Engineer: The target is phosphopantetheine adenylyltransferase from Actinomycetes: MRALFPGSFDPVTQGHEDILRRAALLFDEVVVCVMSNPNKTGRHPVTERLDRLRAAAQDLANVTVDSHTGGLLIDYCRRAGIDVVVRGVRGVADLDYEMPMARMNHELAGVETLFIAADPALAHVSSTLVTAMGQR

The starting design is a 72-residue minibinder: MSLPVQQPILPNQFLGAKDPGERRRLKKELLATLDAGMAELEAAGPEEIDPDHKADHLFNYRQLTIQTREQQ

Co-folded model of the target and the binder:
């Protein structure tokens, strides 16, 4: 079973890295994919986000790092043979934002979404702190 | 507290609508709701929403918007 872990990863956080490693234990293969909007400049270049993900996945033999600019997530899933989309959930409030996308992906393409409960110890590490530590 | 953007479950209503006029109306309403939610979320400062959560939620709004525009 091949899973996709999609996101903007702007920046990549310890919470994202934890979810990626846990997904790699659950599935035969995991693709972690930076999804970028060509009409919006992110805080960090896509190349930096990819490099951070590659470093996090260096010891995970079943993880592939990719990027996808524009277009539909479900079209990527079809081309890449994705069976399941993985998303991290930090609390109940996240589900208000995650459920509509999960429902639409299932209705349009039959793609299932699996939610992994985020480690609360990692949820307090802010993206600002991670960015400052990584910008050396 | 949380952002005031509490999106209704409009995608199922839109996708399930069989009448072309009703479907077109629901598509327009869904896109307007998503645009408003994204604008409120983008305007929110770090005191209102954790920046890590903001980026993940903006991802979801953008994907839903693209998916909705591509439906007939």
């Amino acid at each position: 079973m091949r899973a996709l872990f999609p996101g903007s990863f702007d920046p990549v956080t310890q919470g994202h890295e934890d979810i990626l490693r846990r997904a790699a234990l659950l599935f035969d293969e995991v693709v972690v994919c930076v999804m970028s909007n060509p009409n919006k400049t992110g805080r960090h270049p896509v190349t930096e986000r990819l490099d951070r993900l590659r470093a996090a996945a260096q010891d995970l033999a079943n993880v592939t790092v990719d990027s996808h600019t524009g277009g539909l997530l479900i079209d990527y899933c079809r081309r890449a043979g994705i069976d399941v989309v993985v998303r991290g959930v930090r609390g109940v409030a996240d589900l208000d934002y995650e459920m509509p996308m999960a429902r639409m992906n299932h209705e349009l393409a039959g793609v299932e979404t699996l939610f992994i409960a985020a480690d609360p110890a990692l949820a307090h590490v802010s993206s600002t702190l991670v960015t400052a530590m990584g910008q050396r | 507290m949380s952002l005031p953007v509490q999106q209704p479950i409009l995608p199922n209503q839109f996708l399930g609508a069989k009448d072309p006029g009703e479907r077109r109306r629901l598509k327009k309403e869904l896109l307007a709701t998503l645009d408003a939610g994204m604008a409120e979320l983008e305007a929110a400062g770090p005191e209102e929403i954790d920046p890590d959560h903001k980026a993940d939620h903006l991802f979801n709004y953008r994907q839903l918007t693209i998916q909705t525009r591509e439906q007939q």

Where does it sit?

Analyst: Binder helix 3 runs across target M35, L72, L73 and the helical stretch from D94 to L108, with one end near target R90 and S127. Binder helix 1 rests against target M104, E107 and L108. All structures and outcomes here are computed predictions, not experimental measurements.

Engineer: What does the binder mutation E70Q do?

Analyst: The calculation is indifferent to it. Glutamate and glutamine at this helix 3 position both just graze target L72, so the charge seems unimportant.

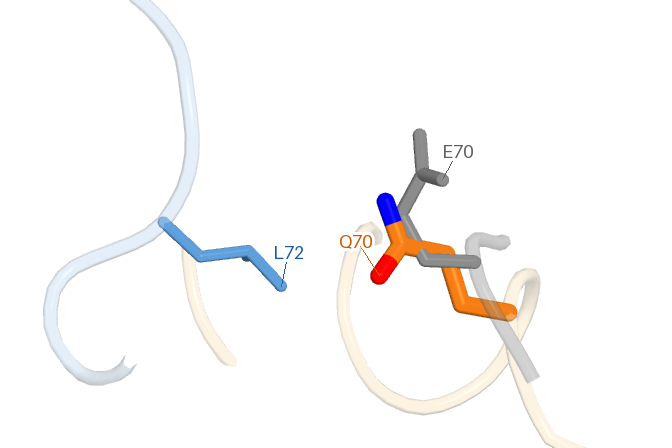
E70Q beside target L72, with the old side chain gray, the new one orange and target residues blue. Throughout, dashed lines are the polar contacts of just the one model drawn; the text follows the consensus of the predictions, so the two can differ.

Engineer: And H57Y, on the same helix?

Analyst: It comes out level, leaving the start as the running best. Tyrosine keeps histidine's contacts with target D94 and Y97 and adds a hydrogen bond to D94, without apparent benefit.

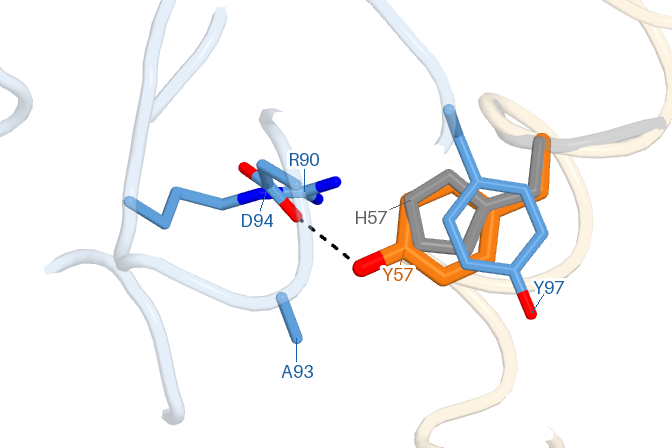
H57Y with target R90, A93, D94 and Y97.

Engineer: How about Q7V/P8G in helix 1?

Analyst: This mutant is favored by the calculation and becomes the running best. Neither original residue has a steady target contact. V7 now rests on target P100, G8 brushes target P100 and R103, and binder P4 gains contact with target D96 and Y97. Valine plausibly suits the nonpolar proline ring, but neither mutation can take the credit alone.

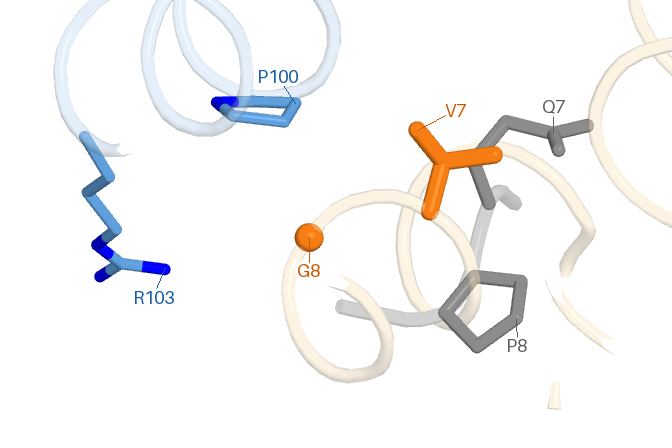
Q7V/P8G with target P100 and R103.

Engineer: What happens with F59Y in helix 3?

Analyst: The calculation favors it, and it carries forward. Phenylalanine touches target M35 and M101, whereas tyrosine keeps only M35. Elsewhere, binder L15 gains target M104, and binder D52 hydrogen-bonds to the backbone of target F9 and D10. The benefit may lie in how the whole helix settles.

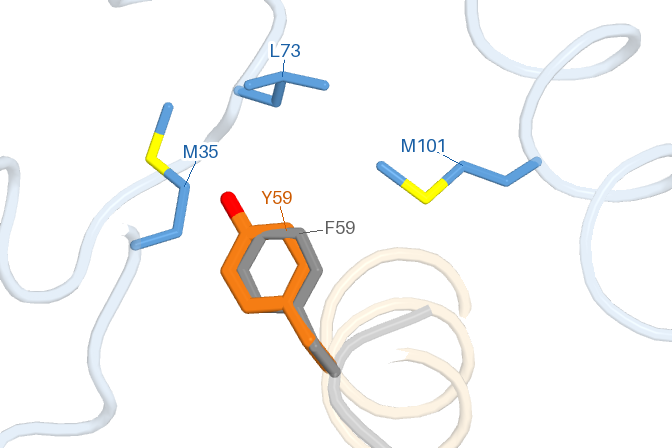
F59Y with target M35, L73 and M101.

Engineer: What about E70Q on this background?

Analyst: It is neutral here too. Either side chain only skims target L72.

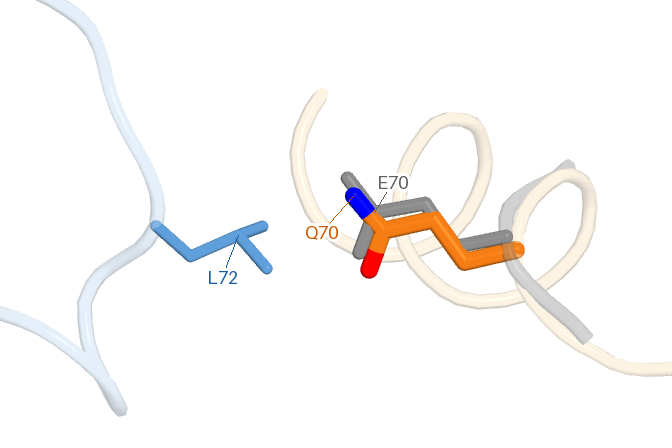
E70Q next to target L72.

Engineer: And reversing the charge with E70K?

Analyst: That is neither favored nor disfavored. Lysine lies more fully against target L72, but the extra contact seems to count for little.

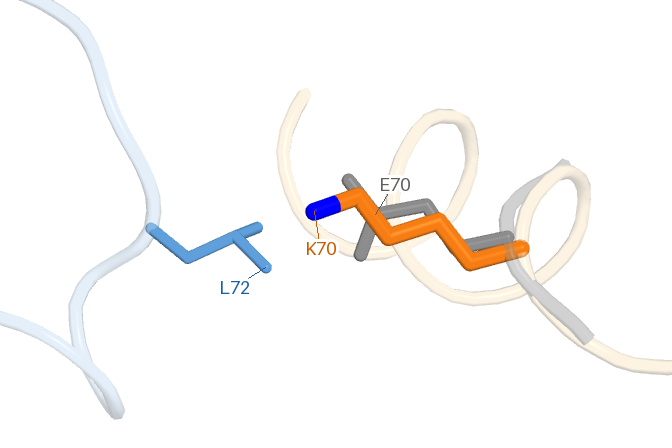
E70K with target L72.

Engineer: What does D52M/H53D do near the start of helix 3?

Analyst: It ties with the running best. Methionine replaces aspartate's hydrogen bonds to target F9, D10, H16 and S127 with packing against the same patch. Position 53 trades a hydrogen bond and packing with target R90 for a salt bridge. Gains and losses may cancel.

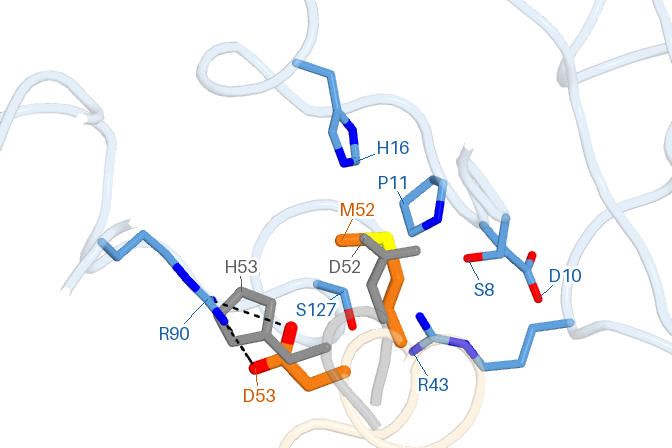
D52M/H53D with target D10, H16, R90, S127 and nearby residues.

Engineer: How does Y59W fare?

Analyst: It is disfavored by the calculation. Tryptophan keeps target M35 and also reaches P6, L73 and M101. However, binder D52 loses its bonds to the target F9 and D10 backbone, and binder D56 loses its salt bridge with target R87. The larger ring may gain packing at the expense of those polar contacts.

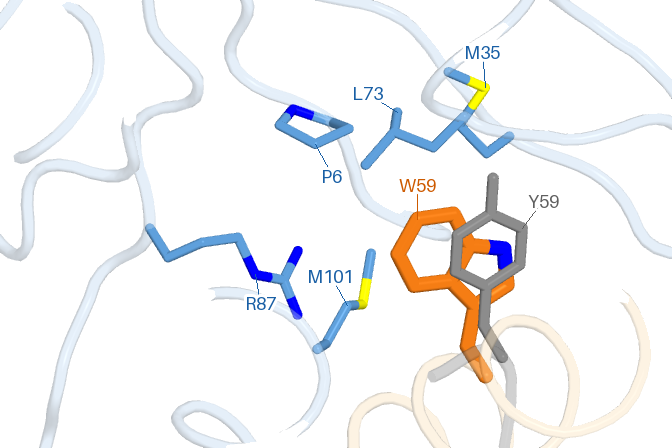
Y59W with target P6, M35, L73, R87 and M101.

Engineer: And L64F, further along helix 3?

Analyst: The calculation strongly disfavors it. Leucine nestles against target P100, M101 and M104, while phenylalanine meets L72, M104 and L108 with the binder in a shifted position. Helix 1 changes partners too, with binder V7 moving from target P100 to M104. The ring probably fits poorly in leucine's space.

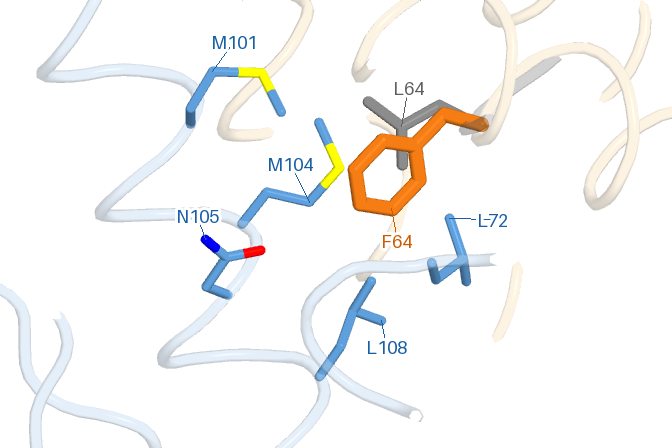
L64F, with the old binder laid onto the new pose, near target L72, M101, M104 and L108.

Engineer: What about A55Q in that helix?

Analyst: It makes no appreciable difference. Both residues merely brush target S8, although binder D52 gains a hydrogen bond to that serine.

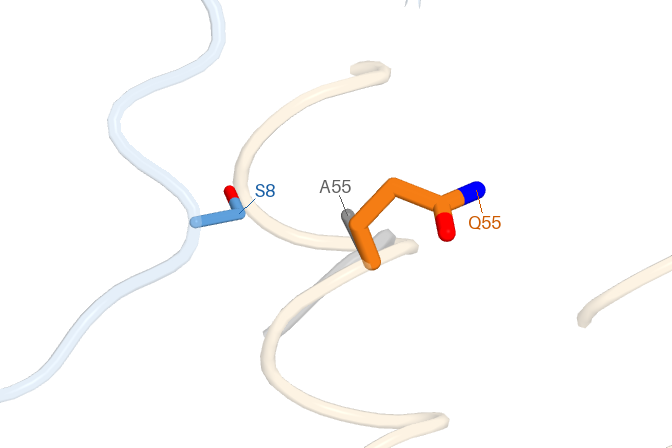
A55Q with target S8.

Engineer: And D50H, in the loop before helix 3?

Analyst: The calculation has no preference. Aspartate touches target S126 and hydrogen-bonds to S127, while histidine leans on target H124 instead. Those bonds appear replaceable.

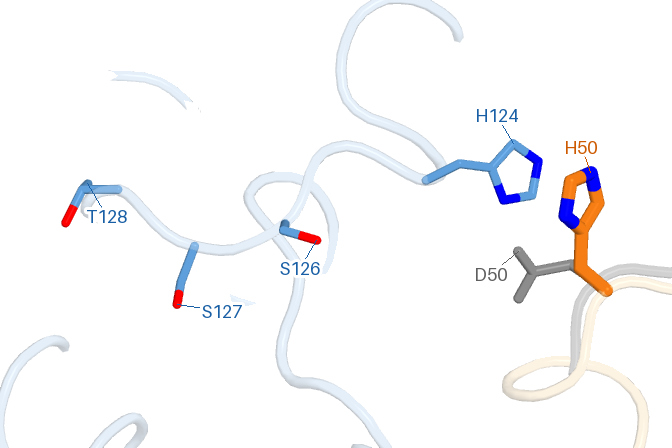
D50H with target H124, S126, S127 and T128.

Engineer: What does P51E do next door?

Analyst: It leaves the standing unchanged. Glutamate lies against target R43 as proline does, with no salt bridge there despite the opposite charges. Binder D50 gains one with target R90, to no evident advantage.

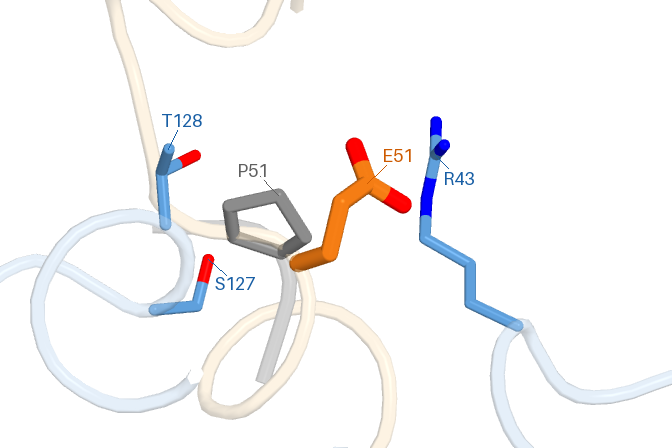
P51E with target R43, S127 and T128.

Engineer: How about P11V in binder helix 1?

Analyst: It is strongly favored by the calculation and joins the running best. Proline contacts target M104, whereas valine sits on target P100, and binder R62 loses contact with target N37. These small changes don't explain so large a gain. Replacing proline restores a backbone amide hydrogen, which may steady the helix.

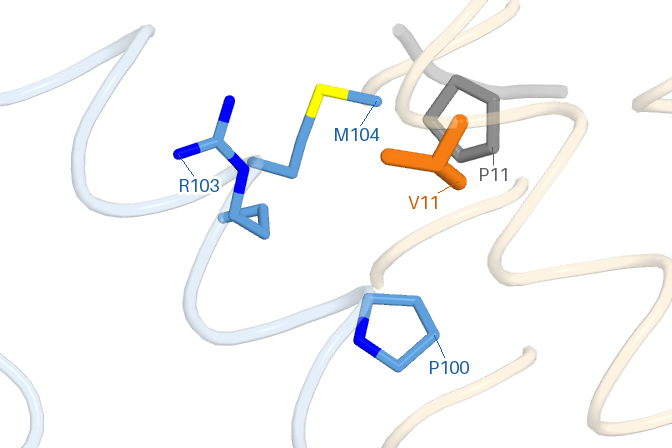
P11V with target P100, R103 and M104.

Engineer: With V11 in place, what does L64F do?

Analyst: Again it is strongly disfavored. Phenylalanine now keeps leucine's partners, target P100, M101 and M104, but binder V7 loses P100, binder L15 loses M104, and binder N60 loses its hydrogen bond to the target Y97 backbone. The extra bulk may prop neighboring residues away from the surface.

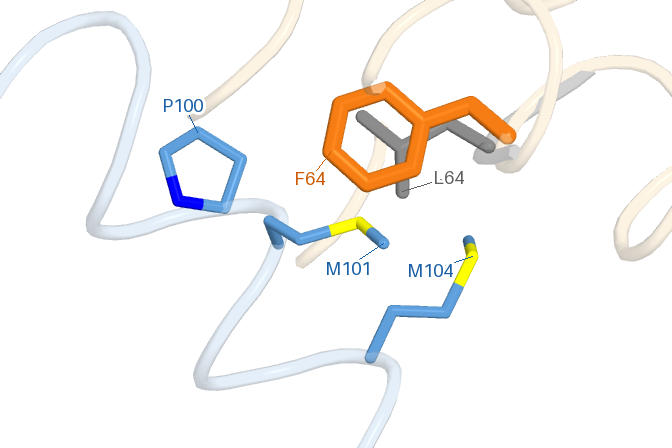
L64F with target P100, M101 and M104.

Engineer: And F14N/D52P, in helices 1 and 3?

Analyst: The pair is neutral. Position 14 gives up a faint touch on target M104. Proline loses aspartate's hydrogen bonds but fits against target D10, P11 and H16, and its backbone bonds to target S8. As with methionine, packing may compensate at position 52.

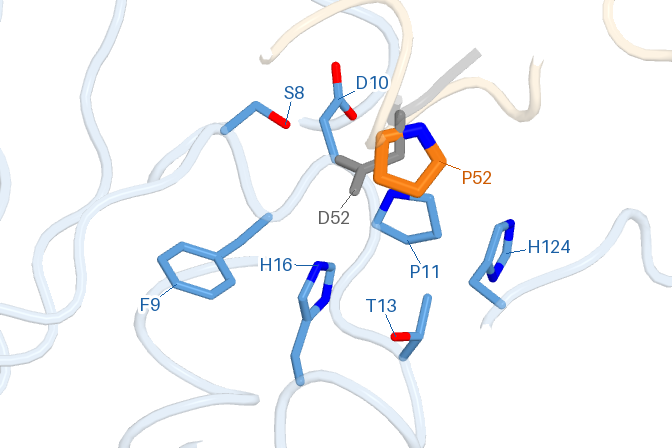
D52P with target S8, F9, D10, P11 and H16.

Engineer: What about Q63W in helix 3?

Analyst: This mutant is heavily disfavored by the calculation. Glutamine hydrogen-bonds to the backbone of target G71 and L73. Tryptophan contacts target M35, G70, L73 and M101 without those bonds, and binder D50 lets go of target S127. A bulky ring seems a poor substitute for an amide that can both donate and accept hydrogen bonds.

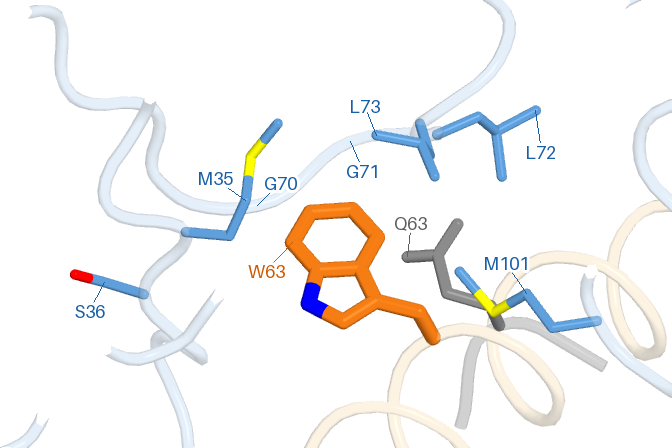
Q63W with target M35, G70, G71, L73 and M101.

Engineer: How does L15Y in helix 1 compare?

Analyst: It is disfavored by a wide margin. Leucine lies across target R103, M104 and E107, while tyrosine meets L108 and the binder shifts. Binder V7 and V11 both leave target P100, suggesting that the longer, rigid side chain cannot fit with helix 1 in place.

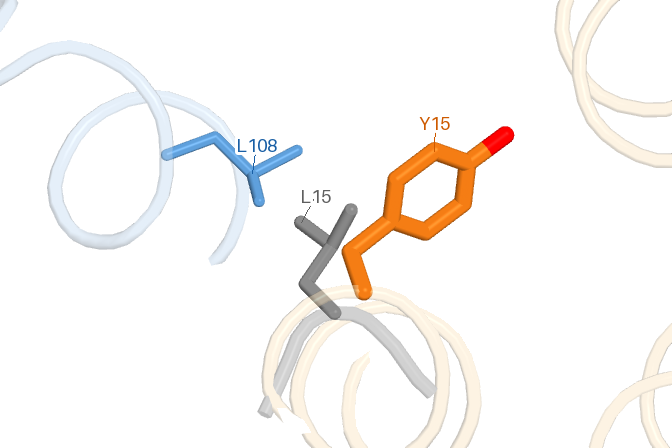
L15Y, with the old binder laid onto the new pose, near target L108.

Engineer: And H53W/H57M in helix 3?

Analyst: The calculation rates it about equal to the running best. Tryptophan stays against target R90, adds Y97, and hydrogen-bonds to D94 instead of R90. Methionine keeps histidine's contact with target Y97. Binder D50 loses target S127, possibly offsetting any gain.

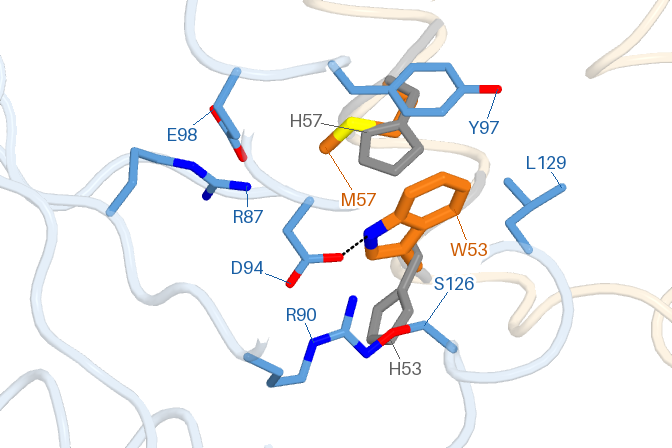
H53W/H57M with target R90, D94, Y97 and nearby residues.

Engineer: What does H57F/Q63Y do?

Analyst: The calculation disfavors it. Phenylalanine keeps target Y97 and adds D94. Tyrosine hydrogen-bonds to target N105 in place of glutamine's bonds to the target backbone, while binder Q67 loses N105 and target L72. Given Q63W, position 63 is the likelier cause, though this pair doesn't isolate it.

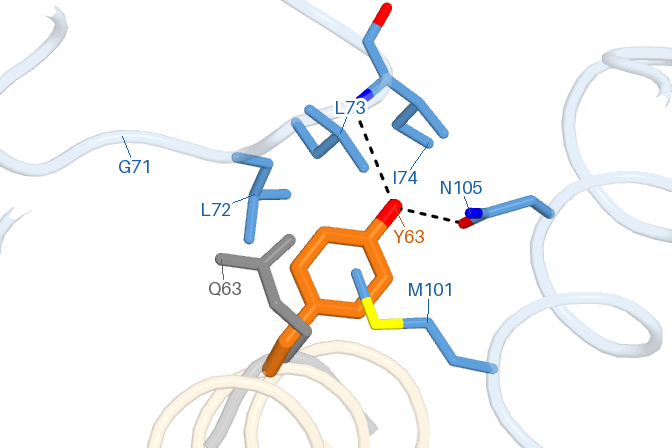
Q63Y with target G71, L72, L73, M101 and N105.

Engineer: Which design is best overall?

Analyst: The Q7V/P8G/P11V/F59Y mutant, which is strongly favored over the start and has a confidently predicted interface: MSLPVQVGILVNQFLGAKDPGERRRLKKELLATLDAGMAELEAAGPEEIDPDHKADHLYNYRQLTIQTREQQ

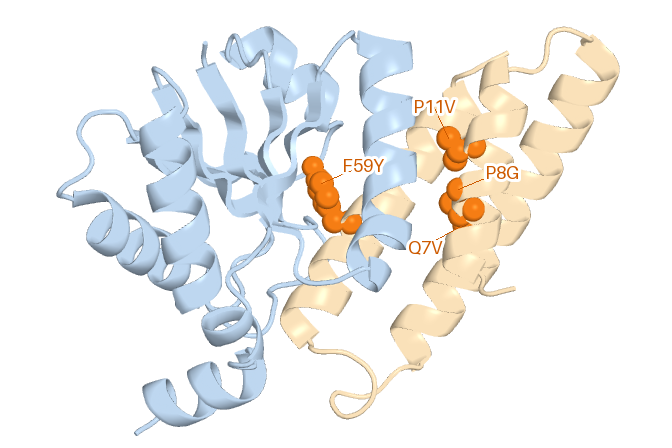
The final complex, with the target pale blue, the binder pale orange and side chains that differ from the start as orange spheres.

Engineer: So what does this target want from a binder?

Analyst: The predictions favor aliphatic side chains along the target helix bearing P100 and M104: valines at binder positions 7 and 11, the former assessed only alongside G8, and leucines at 15 and 64. Against target M35, they prefer tyrosine at binder position 59 over phenylalanine or tryptophan.

They also favor glutamine at binder position 63, bonded to the backbone of target G71 and L73. Other modelled polar links join binder D56 to target R87, binder N60 to target Y97 and E98, and binder Q67 to target N105, though no mutation here tests those positions directly. Binder positions 14, 50 to 53, 55, 57 and 70 tolerate the substitutions tried.

The predictions argue against proline at binder position 11 and aromatic rings at 15, 63 and 64, where added bulk comes with lost contacts elsewhere along the interface.